The starting design was a 118-residue nanobody (VHH) directed at a ricin B lectin domain-containing protein from Blattodea. All structures and binding outcomes described here were computed, and none was tested by experiment.

Target sequence, possibly one domain of the protein: MTFYIQSVHSGKYLDVKDNNENPGAEVIIYDFHGGKNQQWKYKDGMIISKLNGLALDIQGGSENGKIILWDKHGGDNQKWHFDEDFTIRSGLGFVLDVEKSATDNNSGLLAFSKHGKDNQKFRIVPADD

Starting nanobody: ELQLVESGGGLVQAGGSLTVSCAASGFTFEDYAMGWSRQAPGKERELVAYIITETYARYEDTVKGRFTISRDNAKNTLYLQMNSLKPEDTAMYYCARLKGRRLRVDYWGQGTQVTVSG

This is the structural model for those sequences.
């Protein structure tokens, strides 16, 4: 199944910046447009971009690590869990976080300790229109 | 032809448990979000649970902690396990295929009646 990931805080969607198909591509929030760079699959505990087949990854594998796309390897910095409190928690225990609680297009994401504010909350919605 | 066929409804005493099932055919089941809606007498249908991936399920507050939605993609089957049933849970329960970002129902089953007495 293909899906979109929506920020609860801004209503904007996880997006691969500039349609970058290469490892290290930046992940941002952006207005909905439905392109492949906003489409994701969940497989083997990894969140995979439909644009380039790369995995959502915590750069450096640590708190405050930038969220990027990287070659699939299945390590804990590429494993993700959808928790009942709307957080998306990595295998390292950090959650997906819109940096500085931003609402603007092109704002980045990082891995951060859970605090429960809306910039750490996301909705999964079908992309089968 | 697309079909959603519910089963497993019945009469149960308050505090009891029941599982309803939905057999799906005529489409690629694993490609769709699925849900359970219910319609109580004199009320509108309401979506009480939905499931997107095998590990992403969401619930209405009135059933959270008591109901569990699950899916078996190999059997093309959707389940709703209902525990700690209350008379207020009495309704016709409908299997629903969901579509789009707003989770609109694009196909309903015929429903299965769940009646909670006592």
């Amino acid at each position: 199944m293909t899906f979109y990931i929506q920020s609860v805080h801004s209503g904007k969607y996880l997006d691969v910046k500039d349609n970058n198909e290469n490892p290290g591509a930046e992940v941002i929030i952006y207005d909905f447009h439905g392109g492949k760079n906003q489409q994701w699959k969940y497989k083997d505990g990894m969140i995979i971009s439909k644009l380039n087949g790369l995995a959502l990854d915590i750069q450096g594998g640590s708190e405050n690590g930038k969220i990027i796309l990287w070659d699939k390897h299945g390590g804990d910095n590429q494993k993700w869990h959808f928790d009942e409190d709307f957080t998306i928690r990595s295998g390292l225990g950090f959650v997906l976080d819109v940096e500085k609680s931003a609402t603007d297009n092109n704002s980045g994401l990082l891995a951060f300790s859970k605090h429960g504010k809306d910039n750490q909350k996301f909705r999964i919605v079908p992309a089968d229109d | 032809e697309l079909q959603l066929v519910e089963s497993g409804g019945g009469l149960v005493q308050a505090g009891g448990s029941l599982t309803v099932s939905c057999a799906a055919s005529g489409f690629t089941f694993e490609d769709y979000a699925m849900g359970w809606s219910r319609q109580a007498p004199g009320k509108e249908r309401e979506l009480v649970a939905y499931i997107i991936t095998e590990t992403y399920a969401r619930y209405e507050d009135t059933v959270k902690g008591r109901f569990t939605i699950s899916r078996d993609n190999a059997k093309n089957t959707l389940y709703l396990q209902m525990n700690s049933l209350k008379p207020e849970d009495t309704a016709m329960y409908y299997c629903a295929r969901l579509k789009g970002r707003r989770l609109r129902v694009d196909y309903w089953g015929q429903g299965t009646q769940v009646t909670v007495s006592g």

Numbering runs sequentially along each chain and follows no antibody scheme. The nanobody's CDR2 loop covered a largely hydrophobic patch, with Ile52 against target Met1, Ile124 and Pro126, Tyr56 against target Phe82 and Ile124, and Arg58 against target Phe86. In CDR3, Lys99 and Gly100 met target Asp128, while Arg101 lay among target Tyr4, Tyr13, Phe32 and Val125. Binder Ala33 and Leu103 also rested on target Pro126.

## Gly100Ile

The CDR3 substitution Gly100Ile gave a far poorer predicted binder than the starting design. The glycine backbone had hydrogen-bonded to target Asp128, whereas the mutant could not be placed reliably. A branched side chain may have crowded the site or disfavored the backbone shape behind that bond.

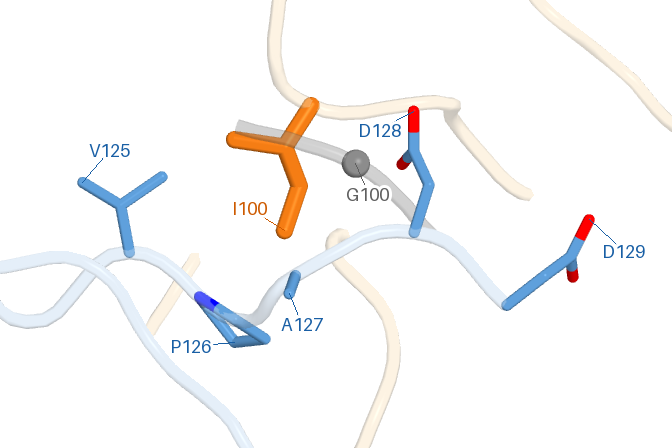
Gly100Ile near target Val125 to Asp129, with the old side chain gray, the new one orange and target residues blue. Dashes in these pictures mark polar contacts in a single prediction; the text follows the consensus of the predictions, so the two can differ.

## Ile52Phe and Tyr59Phe

Combining Ile52Phe and Tyr59Phe in CDR2 made a much poorer predicted binder than the start. Ile52 had fitted against target Met1, Ile124 and Pro126, while Tyr59 had no stable contact. No dependable binding mode emerged. Crowding by the ring at position 52 is plausible, but neither substitution was tried alone.

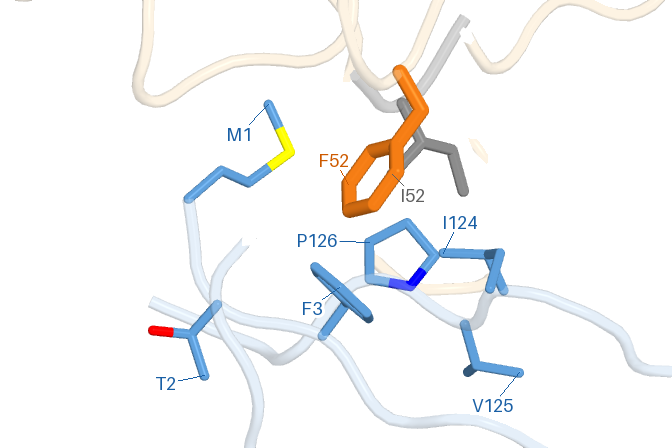
Ile52Phe beside target Met1, Phe3, Ile124 and Pro126.

## Tyr56Val

With Tyr56Val in CDR2, the nanobody was a far poorer predicted binder than the start. Tyrosine had lain against target Phe82 and Ile124 and hydrogen-bonded to the Ile124 backbone. Valine has neither the reach nor the hydroxyl, which may be why the mutant's placement became uncertain.

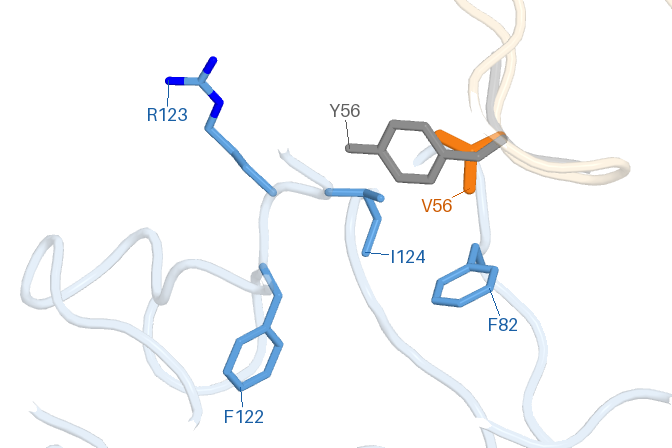
Tyr56Val with target Phe82, Phe122, Arg123 and Ile124.

## Glu54Pro and Thr55Ser

The CDR2 mutant carrying Glu54Pro and Thr55Ser was a much poorer predicted binder than the start. Glu54 had made no consistent contact and Thr55 only grazed target Tyr42 and Phe82, so lost contacts hardly explain the lack of a reliable complex. Proline may have distorted the loop, though its effect was not isolated.

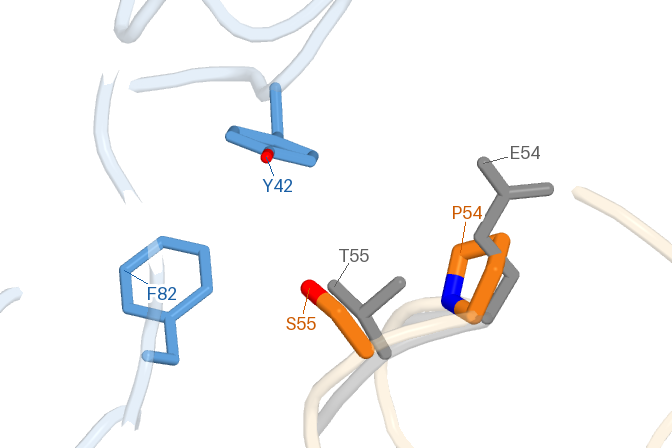
Glu54Pro and Thr55Ser near target Tyr42 and Phe82.

## Tyr32Ile and Thr55Glu

Tyr32Ile in CDR1 together with Thr55Glu in CDR2 produced a better predicted binder, which replaced the start as the current lead. Position 32 only brushed target Met1, both before and after. Glu55 lay against target Tyr42 and hydrogen-bonded to it, where the shorter threonine had made glancing contact. That was the visible difference, but the gain cannot be assigned to either substitution alone.

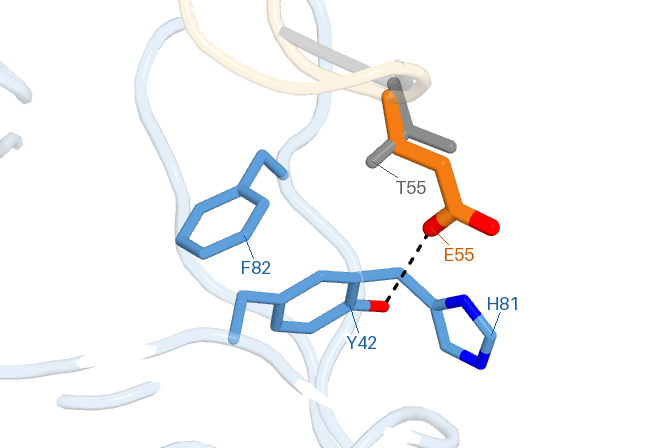
Thr55Glu beside target Tyr42, His81 and Phe82.

## Glu30Asp and Lys99Gln

Adding Glu30Asp in CDR1 and Lys99Gln in CDR3 gave a far poorer predicted binder than the current lead. Glu30 had only skimmed target Met1, while Lys99 had rested against target Asp128. The mutant had no well-defined placement. Losing a positive charge beside that aspartate may have mattered, although the two substitutions were not separated.

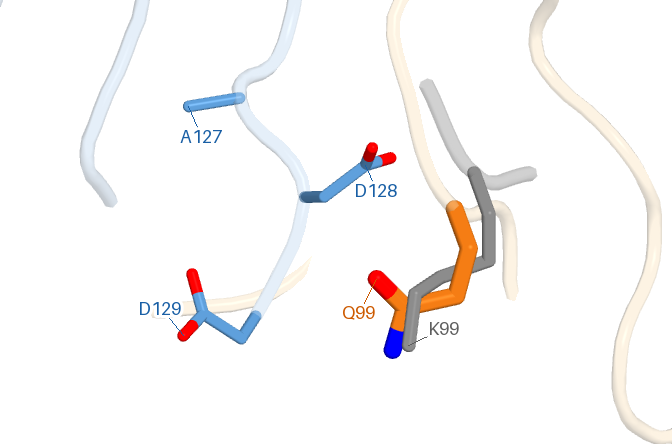
Lys99Gln near target Ala127, Asp128 and Asp129.

## Glu55Ser

Glu55Ser in CDR2 yielded a comparable predicted binder, and the current lead kept its glutamate. Serine still contacted target Tyr42 but lost the hydrogen bond, suggesting that this bond contributed little.

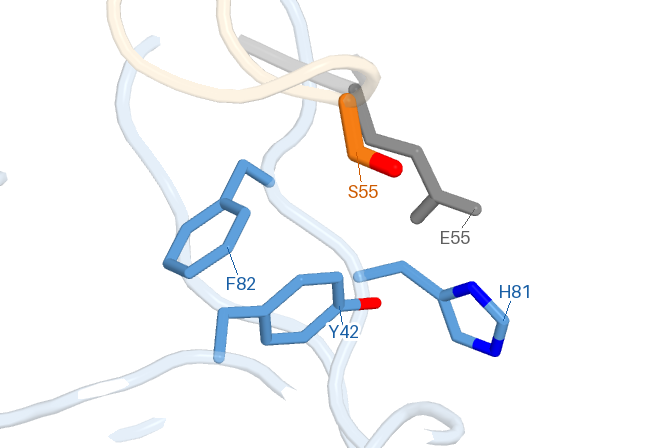
Glu55Ser with target Tyr42, His81 and Phe82.

## Leu98Pro

A much poorer predicted binder resulted from Leu98Pro in CDR3. Leucine had made only marginal contact with target Asp128, too little to explain why the mutant could not be positioned with confidence. Proline restricts the backbone and removes an amide hydrogen, so it may have disturbed the neighboring CDR3 contact residues.

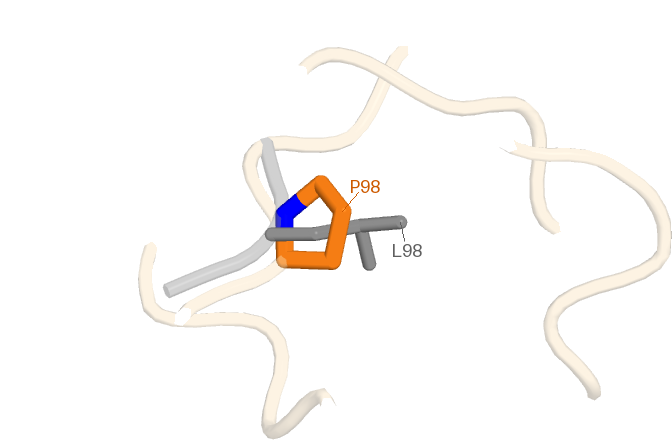
Leu98Pro, with no target residue close enough to be drawn.

## Glu55Tyr

The CDR2 mutant Glu55Tyr was a better predicted binder and became the current lead, retaining Ile32. Tyrosine kept the contact with target Tyr42 without glutamate's hydrogen bond. Since glutamate and serine had performed alike, the gain may reflect how well one aromatic ring sits against another.

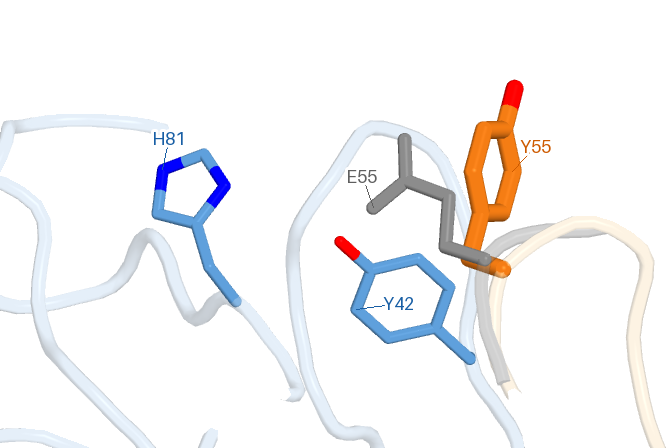
Glu55Tyr beside target Tyr42 and His81.

## Tyr56Lys

Tyr56Lys in CDR2 left a far poorer predicted binder than the current lead. The ring's contacts with target Phe82 and Ile124, and the bond to the Ile124 backbone, gave way to an uncertain arrangement. Lysine is long but flexible and charged, and like valine it probably could not replace a flat ring on this patch.

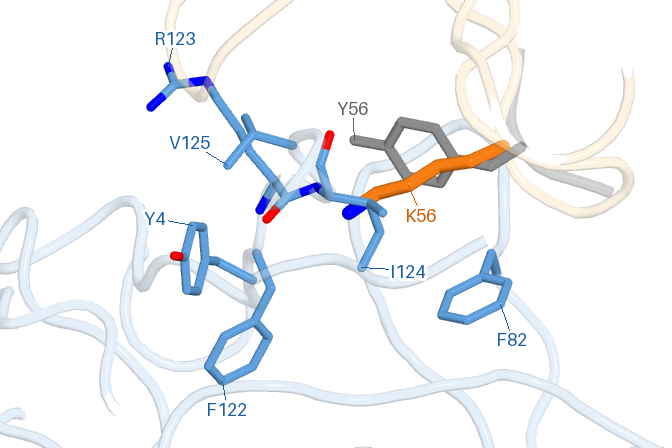
The Tyr56Lys mutant laid onto the earlier design's pose, near target Phe82, Phe122, Arg123 and Ile124.

## Arg58His

The CDR2 substitution Arg58His made a poorer predicted binder and was not kept. In the current lead, arginine leaned on target Phe86 and hydrogen-bonded to the backbone of target Asp83. Histidine preserved only the Phe86 contact, so its shorter reach may account for the decline.

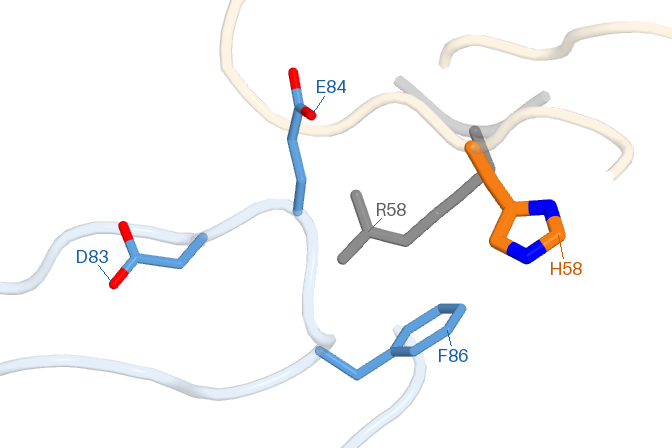
Arg58His with target Asp83, Glu84 and Phe86.

## Ala33Met

In CDR1, Ala33Met gave a much poorer predicted binder. Alanine sat in light contact with target Met1 and Pro126 in the current lead, and no trustworthy complex was obtained with methionine. There was probably too little room for the longer side chain.

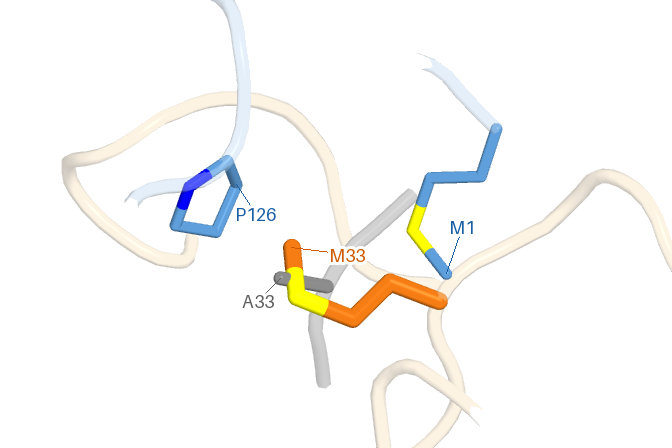
Ala33Met near target Met1 and Pro126.

## Asp31Val and Arg101Phe

Pairing Asp31Val in CDR1 with Arg101Phe in CDR3 produced a far poorer predicted binder. Asp31 had only grazed target Met1 and Asp128, whereas Arg101 had nestled among target Tyr4, Tyr13, Phe32 and Val125 and hydrogen-bonded to Tyr13. The mutant's binding mode was unresolved. Phenylalanine lacks both the hydrogen-bond donors and the positive charge that suits aromatic faces, making it the likelier cause, though it was not tried alone.

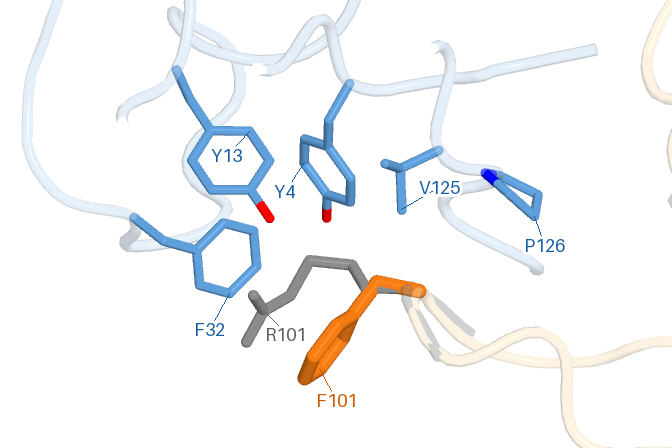
Arg101Phe among target Tyr4, Tyr13, Phe32 and Val125.

## Tyr56Met and Lys99Tyr

With Tyr56Met in CDR2 and Lys99Tyr in CDR3, the design was a much poorer predicted binder. The pair removed both the ring that met target Phe82 and Ile124 and the charge beside target Asp128, and the new contacts could not be established. Either loss could have been responsible.

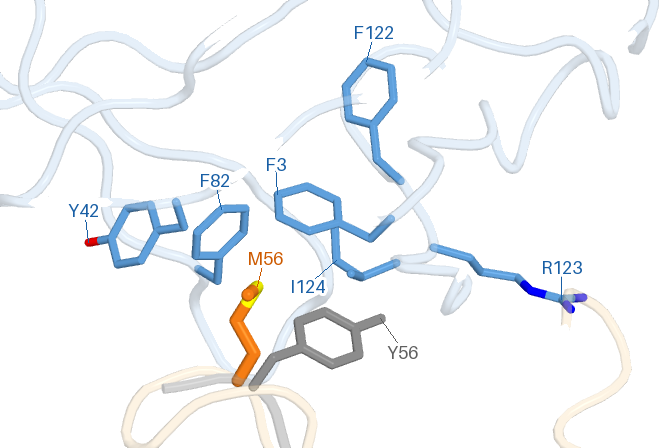
Tyr56Met near target Phe82, Phe122, Arg123 and Ile124.

## Thr53Ile

Thr53Ile in CDR2 gave a better predicted binder, which was carried forward as the current lead. Threonine had made no lasting contact, but isoleucine reached target Met1, Phe3, Tyr42 and Phe82. It kept threonine's branching while adding nonpolar bulk, which probably filled unused space in this hydrophobic cluster.

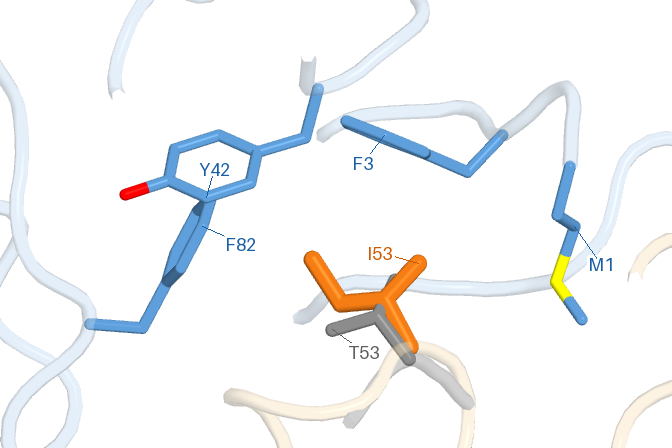
Thr53Ile with target Met1, Phe3, Tyr42 and Phe82.

## Ile53Phe

At the same position, Ile53Phe made a poorer predicted binder, so isoleucine stayed. Phenylalanine still met target Phe3, Tyr42 and Phe82 but lost Met1. Shape therefore seemed to matter here as well as hydrophobicity.

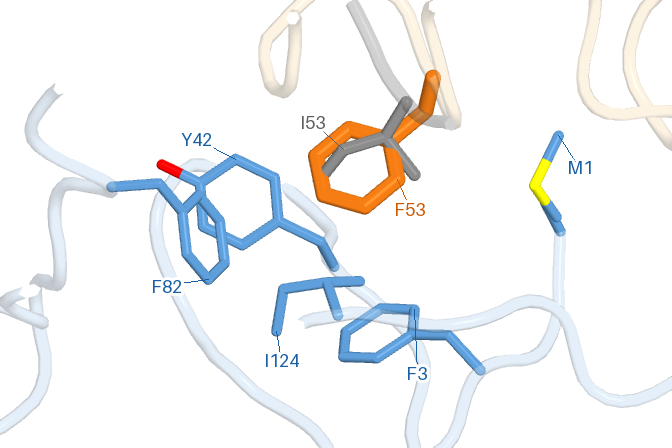
Ile53Phe among target Met1, Phe3, Tyr42, Phe82 and Ile124.

## Arg58Leu and Gly100Lys

The mutant with Arg58Leu in CDR2 and Gly100Lys in CDR3 was a far poorer predicted binder than the current lead. Arg58 had rested on target Phe86, and the Gly100 backbone had bonded to target Asp128. The mutant found no convincing placement, despite adding a charge complementary to that aspartate. As with Gly100Ile, position 100 may not have tolerated a large side chain, but Arg58Leu could also have contributed.

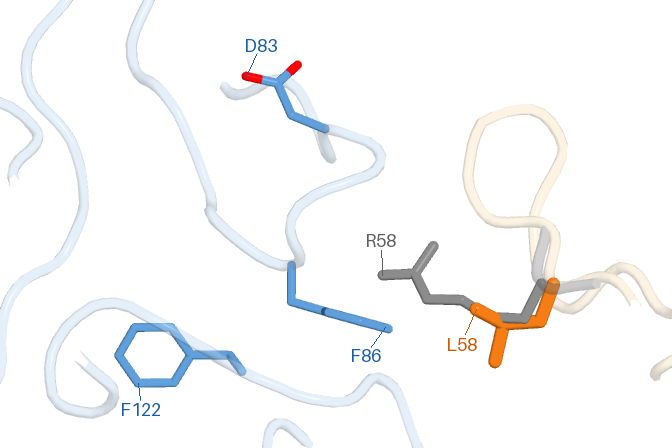
Arg58Leu beside target Asp83, Phe86 and Phe122.

## Final design

The best design carried Tyr32Ile, Thr53Ile and Thr55Tyr. It was a far better predicted binder than the start, and its interface was modeled with confidence.

Final sequence: ELQLVESGGGLVQAGGSLTVSCAASGFTFEDIAMGWSRQAPGKERELVAYIIIEYYARYEDTVKGRFTISRDNAKNTLYLQMNSLKPEDTAMYYCARLKGRRLRVDYWGQGTQVTVSG

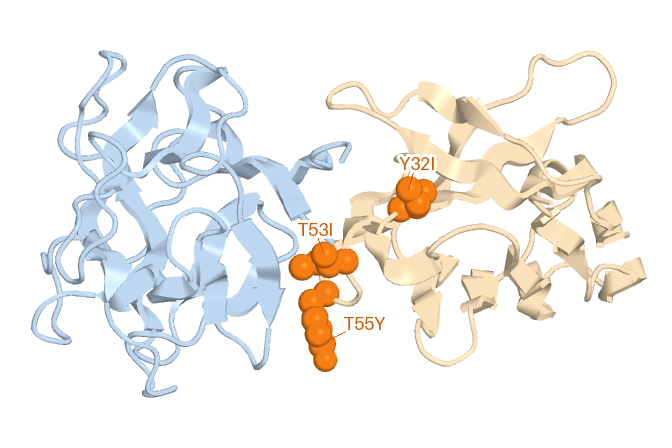
The final complex, with the target pale blue, the binder pale orange and side chains that differ from the start as orange spheres.

## What the predictions favored

The predictions favored a CDR2 fitted closely to the target's hydrophobic patch. This meant branched aliphatic side chains at binder positions 52 and 53, a tyrosine at 55 against target Tyr42, and a tyrosine at 56 against target Phe82, Arg123 and Ile124, bonded to the Ile124 backbone. Position 55 also accepted polar residues. At 58, arginine was preferred to histidine beside target Phe86, although its bond to Asp83 was absent from the final model.

In CDR3, the favored arrangement kept Lys99 and Gly100 at target Asp128, Arg101 in the aromatic cluster around target Tyr13, and Leu103 on target Pro126. The evidence for Ile52, Lys99 and Arg101 came only from paired substitutions, and Leu103 was never varied. The predictions argued against bulk at binder positions 33 and 100, phenylalanine at 53, replacing Tyr56, and proline at 98 or possibly 54.